Q: The target is a pyrimidine/purine nucleoside phosphorylase from Bacteroidota, with this sequence: MSTTNNESPVAHNSYFDGTVQSLALATDKGKATVGVMKPGKYTFGTAAPEEMIVVAGELNVKLPGEDWAVYYAHQPFSIAANQSFDVSCDNDVAYICYYG

The starting binder is: SSRLEMIRESYELLSIGLEGFREYLEKTGDPKVEENVRALEAFLEELREEIEEAEEEEGEEEEESS

Predicted starting complex, target first:
């Protein structure tokens, strides 16, 4: 049997004209995405609860009802479903996001 | 159970992500994906340094055995 796994489309998402890009992964802890943000300001919305972990870089985050705060590498934050939050970064940021 | 385990897990997931972005770049030629590949390579180097520092803290007690 001569099938290749590369025939499937890459599970890739692109946001904000390509300045935020992510790949969907199945992990032992559930569905996740690994992504990179270019410098800029972004607004994200949630449909389900999410846990976001900065992996590299520093991310400024404004959660609903809170002031801007800096999250450094290996610092997670959570967002409830049906929320909106803002982020900004001066340098590239890598992140992991877990859903559910 | 340690900070080291958390950093290693992040390193593993980022490495998988880097491979995925490299495959996507090869298929599409998207220059913004190329920038992400370079950023991820730099980030993985930084994570590797953090892992080495954490391993030195734990490994300093083990060097006596060799």
């Amino acid at each position: 049997m001569s099938t290749t796994n590369n025939e499937s489309p890459v599970a890739h998402n692109s946001y904000f004209d390509g300045t935020v890009q992510s790949l969907a992964l199945a992990t032992d802890k559930g569905k996740a995405t690994v992504g990179v943000m270019k410098p800029g300001k972004y607004t994200f919305g949630t449909a389900a609860p999410e846990e976001m972990i900065v992996v590299a870089g520093e991310l400024n985050v404004k959660l609903p009802g809170e002031d801007w705060a800096v999250y450094y590498a290996h610092q997670p934050f959570s967002i409830a479903a049906n929320q909106s939050f803002d982020v900004s970064c001066d340098n590239d940021v890598a992140y992991i996001c877990y859903y559910g | 159970s340690s900070r080291l385990e958390m950093i290693r897990e992040s390193y593993e997931l980022l490495s998988i992500g880097l491979e995925g972005f490299r495959e996507y770049l090869e298929k599409t030629g998207d220059p913004k994906v190329e920038e992400n590949v370079r950023a991820l390579e730099a980030f993985l180097e930084e994570l590797r340094e953090e892992i080495e520092e954490a391993e030195e803290e734990e490994g300093e007690e083990e060097e006596e055995s060799s």

A: All structures and binding effects here are computed predictions that experiments would have to confirm.

Q: What does S10A do to the binder? The serine, in helix 1, rests against target V55.

A: Predicted binding is reduced, and the variant has no reliable placement on the target. Alanine lacks the hydroxyl, so a polar group may matter here.

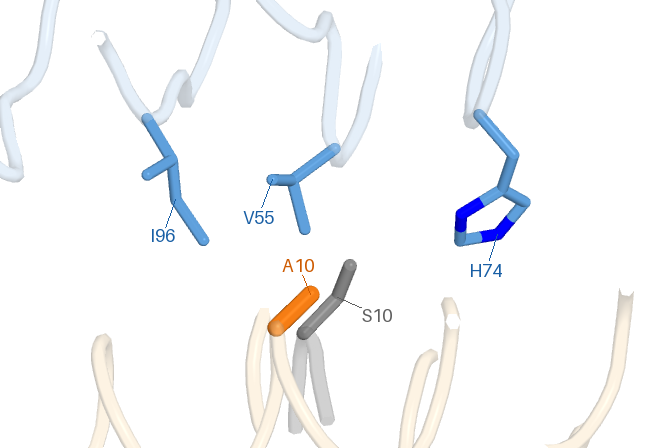
S10A near target V55, H74 and I96, with the old side chain gray, the new one orange and target residues blue. Each close-up shows one of several predicted models, with close polar atoms joined by dashes; a bond that most other predictions lack is treated as absent in the text.

Q: And L13F, where the helix 1 leucine touches target I96?

A: It comes out behind the starting design in the prediction. No convincing binding arrangement emerges, perhaps because a rigid aromatic ring fits less easily than leucine.

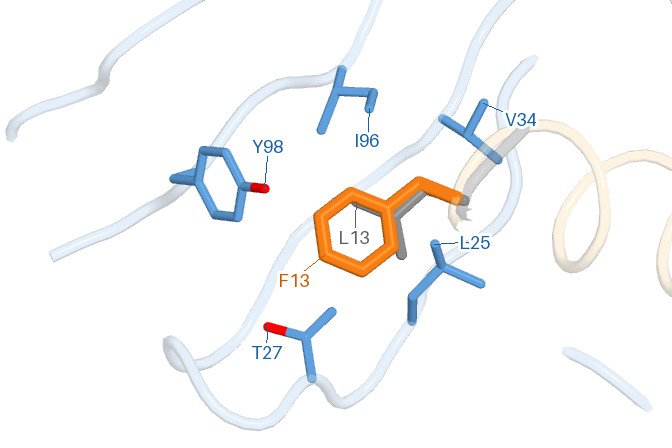
L13F among target L25, T27, V34, I96 and Y98.

Q: In helix 2, E35 forms a salt bridge with target K38. What happens with E35S?

A: Predicted binding is improved, and this becomes the baseline. Serine hydrogen-bonds to K38, while binder K32 gains contact with target D17 and binder N36 hydrogen-bonds to the backbone of target V36. The shorter side chain may let this stretch settle closer.

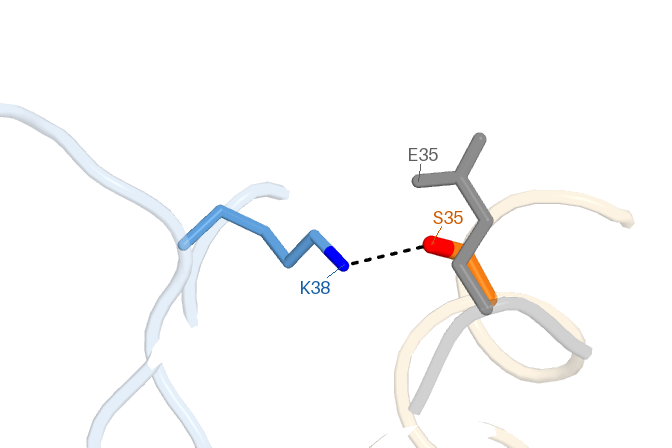
E35S beside target K38.

Q: What about I16L with N36Y? Binder I16, in helix 1, meets target L25, while N36 lies against target Q21 and V36 and makes that backbone bond.

A: The pair comes out far behind in the prediction, with no dependable pose. Tyrosine may be too bulky for the space asparagine occupies, but the effects of the two edits cannot be separated.

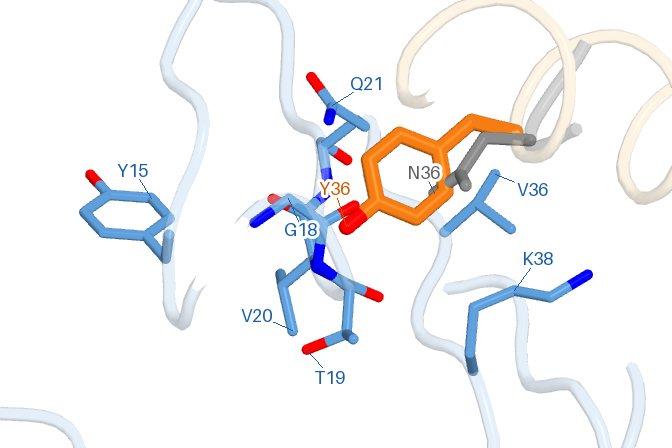
N36Y laid onto the earlier design's pose, near target Y15, G18, Q21, V36 and K38.

Q: A42 in helix 2 has no consistent partner on the target. How does A42R fare?

A: It comes out ahead in the prediction and joins E35S in the baseline. The arginine forms a salt bridge with target D92, probably because its long, positive side chain spans a gap that alanine cannot.

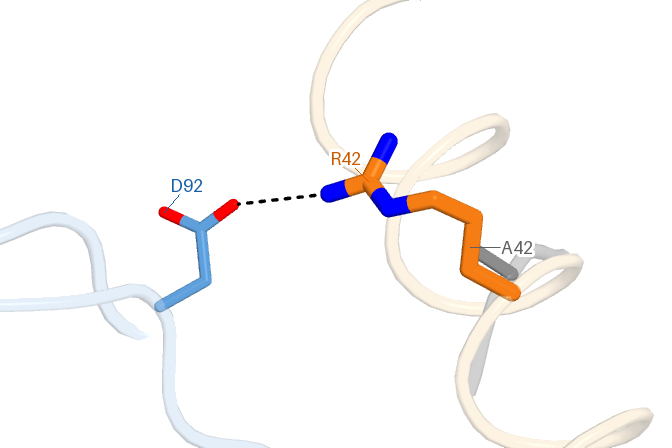
A42R beside target D92.

Q: In this baseline, binder N36 leans on target V36. What does N36T do?

A: Predicted binding is greatly improved, so the edit is carried forward. Threonine touches both Q21 and V36 of the target. It is compact and offers a methyl group alongside its hydroxyl, which plausibly suits a spot between a hydrophobic valine and a polar glutamine.

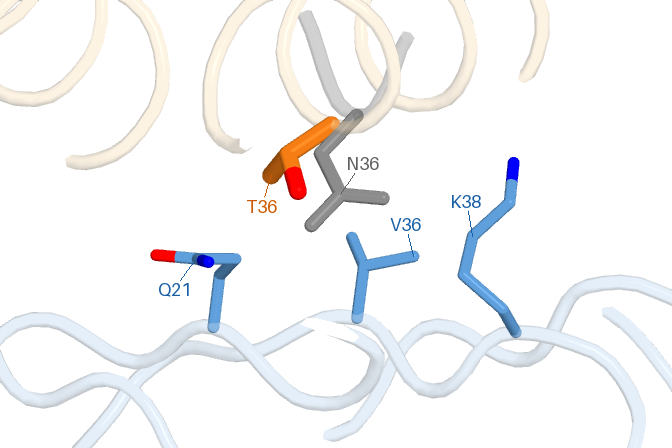
N36T with target Q21, V36 and K38.

Q: R3, early in helix 1, only grazes target H74. What about R3Q?

A: Predicted binding is sharply reduced. Glutamine makes no lasting target contact, and binder E9 loses a hydrogen bond to target Y98. Arginine's charge or reach may help position the helix, though its faint contact hardly explains so large an effect.

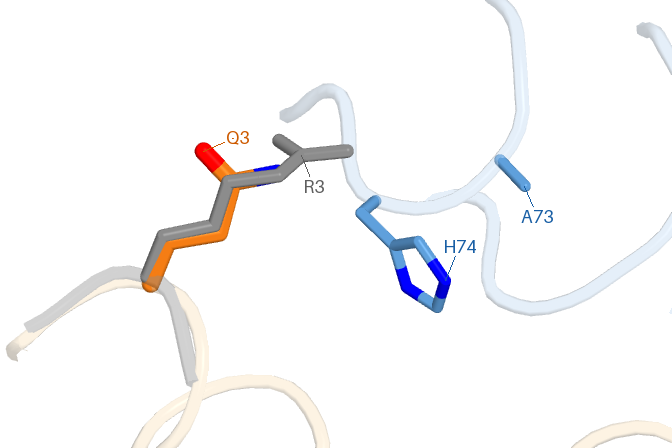
R3Q near target A73 and H74.

Q: E19R reverses a charge in helix 1, at a residue with no regular target contact. Does that register?

A: Predicted binding is essentially unchanged, and the baseline keeps its glutamate. Arginine finds no steady partner either, which probably explains the indifference.

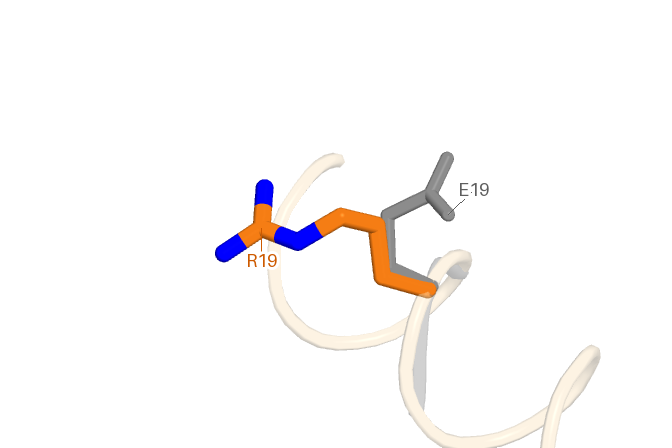
E19R, with no target residue close enough to draw.

Q: Take F21R with E50N. In helix 1, F21 nestles against target H12, Q21, S22 and L23, and in helix 2, E50 hydrogen-bonds to target H74.

A: This variant falls far behind in the prediction and cannot be placed with confidence. Trading an aromatic ring for a charge could spoil the packing, and the shorter asparagine might miss H74. Either edit or both could be responsible.

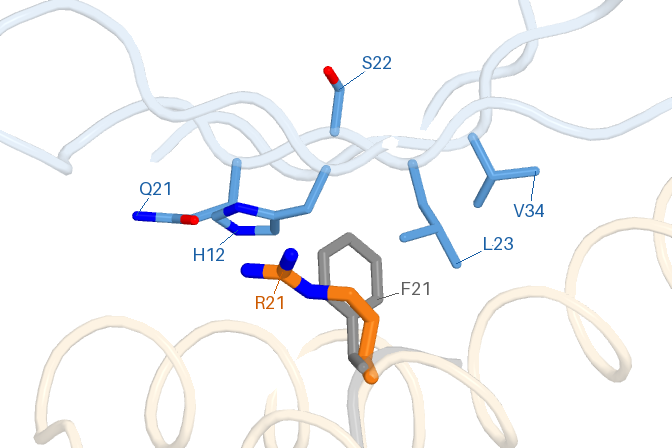
F21R laid onto the earlier design's pose, with target H12, Q21, S22, L23 and V34.

Q: What does R3H make of the arginine's glancing contact with target H74?

A: It leaves predicted binding much reduced. Histidine does sit against H74, so the contacts don't explain the loss. Together with R3Q, this suggests that arginine supplies something else, possibly its positive charge.

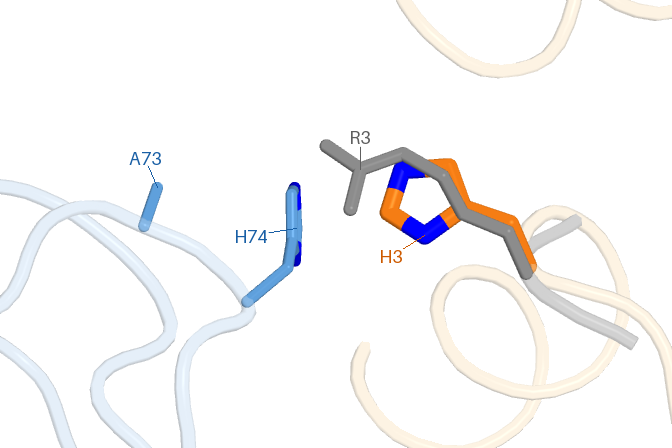
R3H near target A73 and H74.

Q: How about S10V with L14W? Binder S10 touches target V55, and L14, a turn along helix 1, touches target V34, V55 and I96.

A: Together they come out far behind in the prediction, without a trustworthy pose. Tryptophan may overfill the hydrophobic patch that leucine covers, and valine removes a polar group, but neither can be blamed individually.

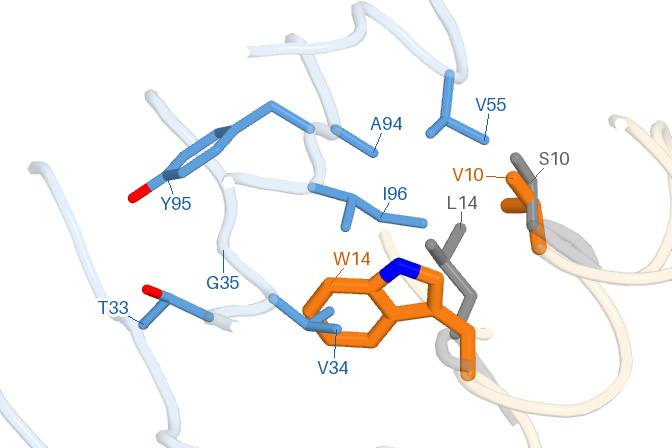
L14W and S10V laid onto the earlier design's pose, near target V34, V55, A94 and I96.

Q: Binder L13 now contacts target T27, I96 and Y98. What follows from L13W?

A: Predicted binding is reduced. Tryptophan keeps T27 and I96 and reaches target L25, but no longer touches Y98, and binder E9 loses its hydrogen bond to that tyrosine. As with L13F, an aromatic ring seems to fit less well than leucine.

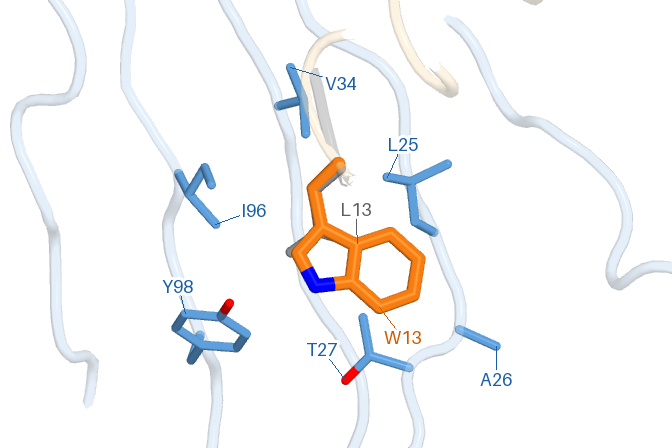
L13W among target L25, T27, I96 and Y98.

Q: And F21T, replacing the ring that lies against target H12, Q21, S22 and L23?

A: The prediction puts it far behind the baseline. Threonine holds no stable contact, and the binder shifts on the target. That suggests the phenylalanine anchors the original arrangement.

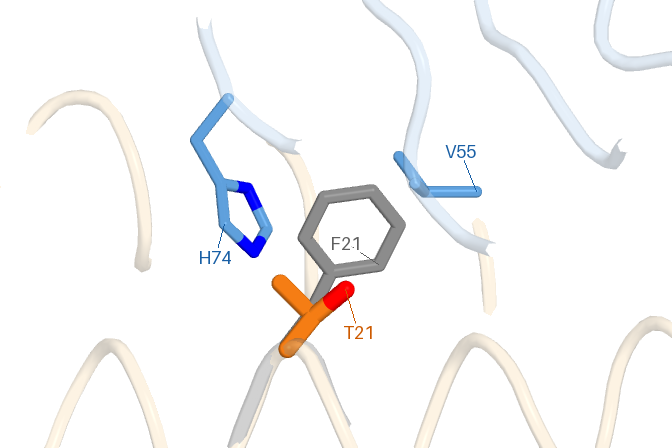
F21T, with the old binder laid onto the new pose and target V55 and H74 drawn.

Q: F21V offers a purely hydrophobic side chain to that same patch. How does it compare with the baseline?

A: Predicted binding is again greatly reduced. Valine touches only target L23, so hydrophobicity is apparently not enough without the ring's reach and flat face.

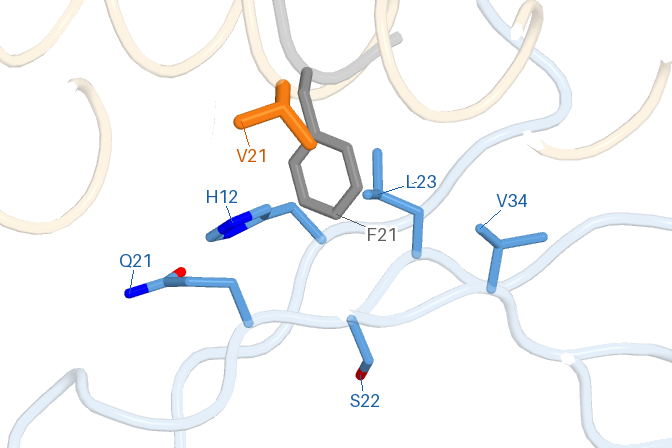
F21V with target H12, Q21, S22, L23 and V34.

Q: What about I7S with K32W? I7 in helix 1 rests on target H74, and K32 in helix 2 meets G18 in a target loop.

A: The variant comes out far behind in the prediction, and its placement is uncertain. Serine gives up nonpolar surface and tryptophan may crowd the loop, though each edit's share is unknown.

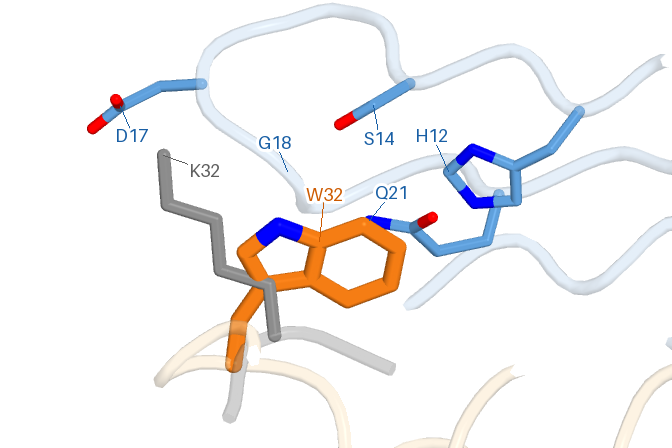
K32W laid onto the earlier design's pose, near target H12, S14, D17, G18 and Q21.

Q: Consider I7L with G59A. The isoleucine touches target H74, while the glycine, late in helix 2, has no steady partner.

A: Predicted binding is reduced. Leucine still meets H74 and alanine makes no persistent contact, but binder L47 loses touch with target V55. Different branching at position 7 might disturb nearby packing, although G59A cannot be ruled out.

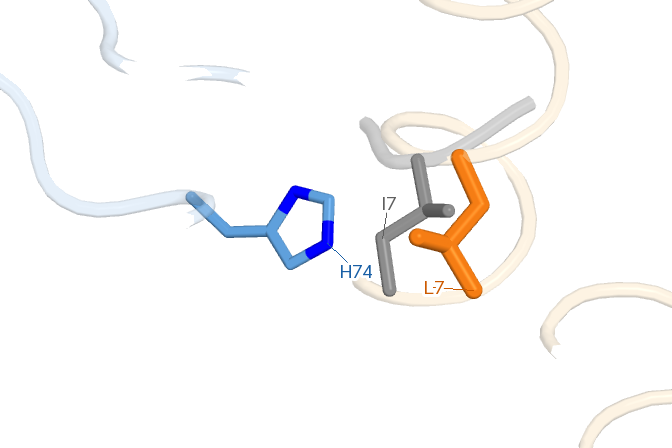
I7L beside target H74.

Q: F21W enlarges the ring that covers target H12, Q21, S22 and L23. What is the result?

A: It lands far behind in the prediction. Tryptophan retains Q21, S22 and L23 and adds target V34 and G35, but loses H12. Since smaller and larger replacements both fare poorly, the site seems to prefer phenylalanine's particular shape.

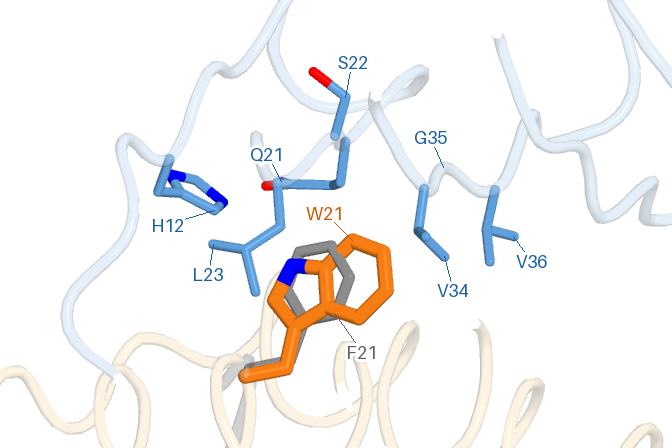
F21W with target H12, Q21, S22, L23, V34 and G35.

Q: What happens when S10Q is paired with E19R? Binder S10 lies against target V55, and E19 has no consistent contact.

A: Predicted binding is improved, and both edits enter the baseline. Glutamine keeps V55, reaches target I96 and hydrogen-bonds to target H74, while R19 still lacks a partner. The gain comes despite binder E9 losing its bond to target Y98 and binder L13 losing target T27. Because E19R alone makes no clear difference, S10Q probably deserves the credit, with its methylene groups against the hydrophobic residues and its amide meeting the histidine.

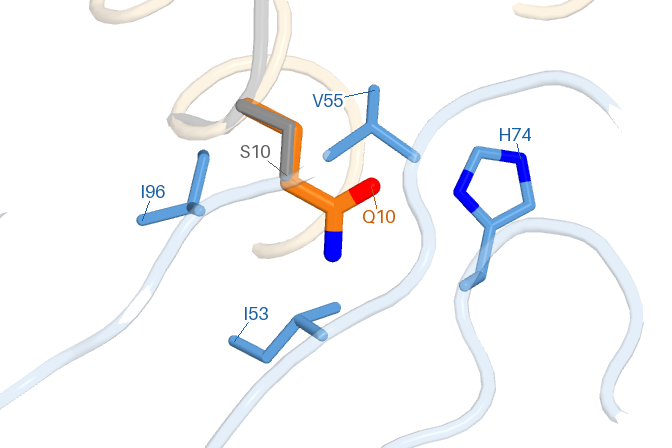
S10Q with target I53, V55, H74 and I96.

Q: Which design is best overall?

A: That latest baseline, carrying S10Q, E19R, E35S, N36T and A42R. It comes out far ahead of the start in the prediction, with a confidently modelled interface. Its sequence is: SSRLEMIREQYELLSIGLRGFREYLEKTGDPKVESTVRALERFLEELREEIEEAEEEEGEEEEESS

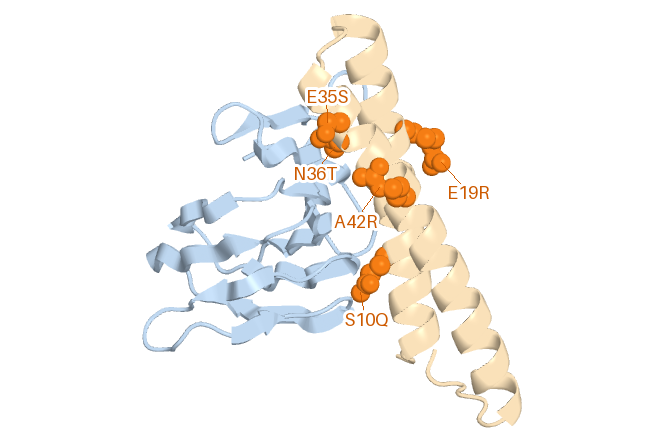
The whole final complex, with the target pale blue, the binder pale orange and side chains that differ from the start as orange spheres.

Q: So what does this target want from a binder?

A: The predictions favor two helices laying well-fitted hydrophobic side chains across the target's strands. On helix 1, that means phenylalanine at 21 against target H12 and Q21 to L23, leucines at 13 and 14 around target I96, and probably isoleucine at 7 against target H74. On helix 2, L40, F43 and L47 cover target V36, A94 and V55 respectively, though no variant tests them.

Around that core, the predictions favor small polar residues at 35 and 36: serine for target K38, and threonine for target Q21 and V36. Longer side chains suit more distant partners, with glutamine at 10 reaching target H74 and arginine at 42 reaching target D92. Binder E9, K32 and E50 add modelled polar links to target K29, D17 and H74 respectively. Arginine is preferred at 3 for unclear reasons, while 19 tolerates either charge.

The predictions argue against replacing F21, putting aromatic rings at 13 or using alanine at 10. Large aromatics at 14, 32 and 36 also look risky, though that evidence comes only from paired edits.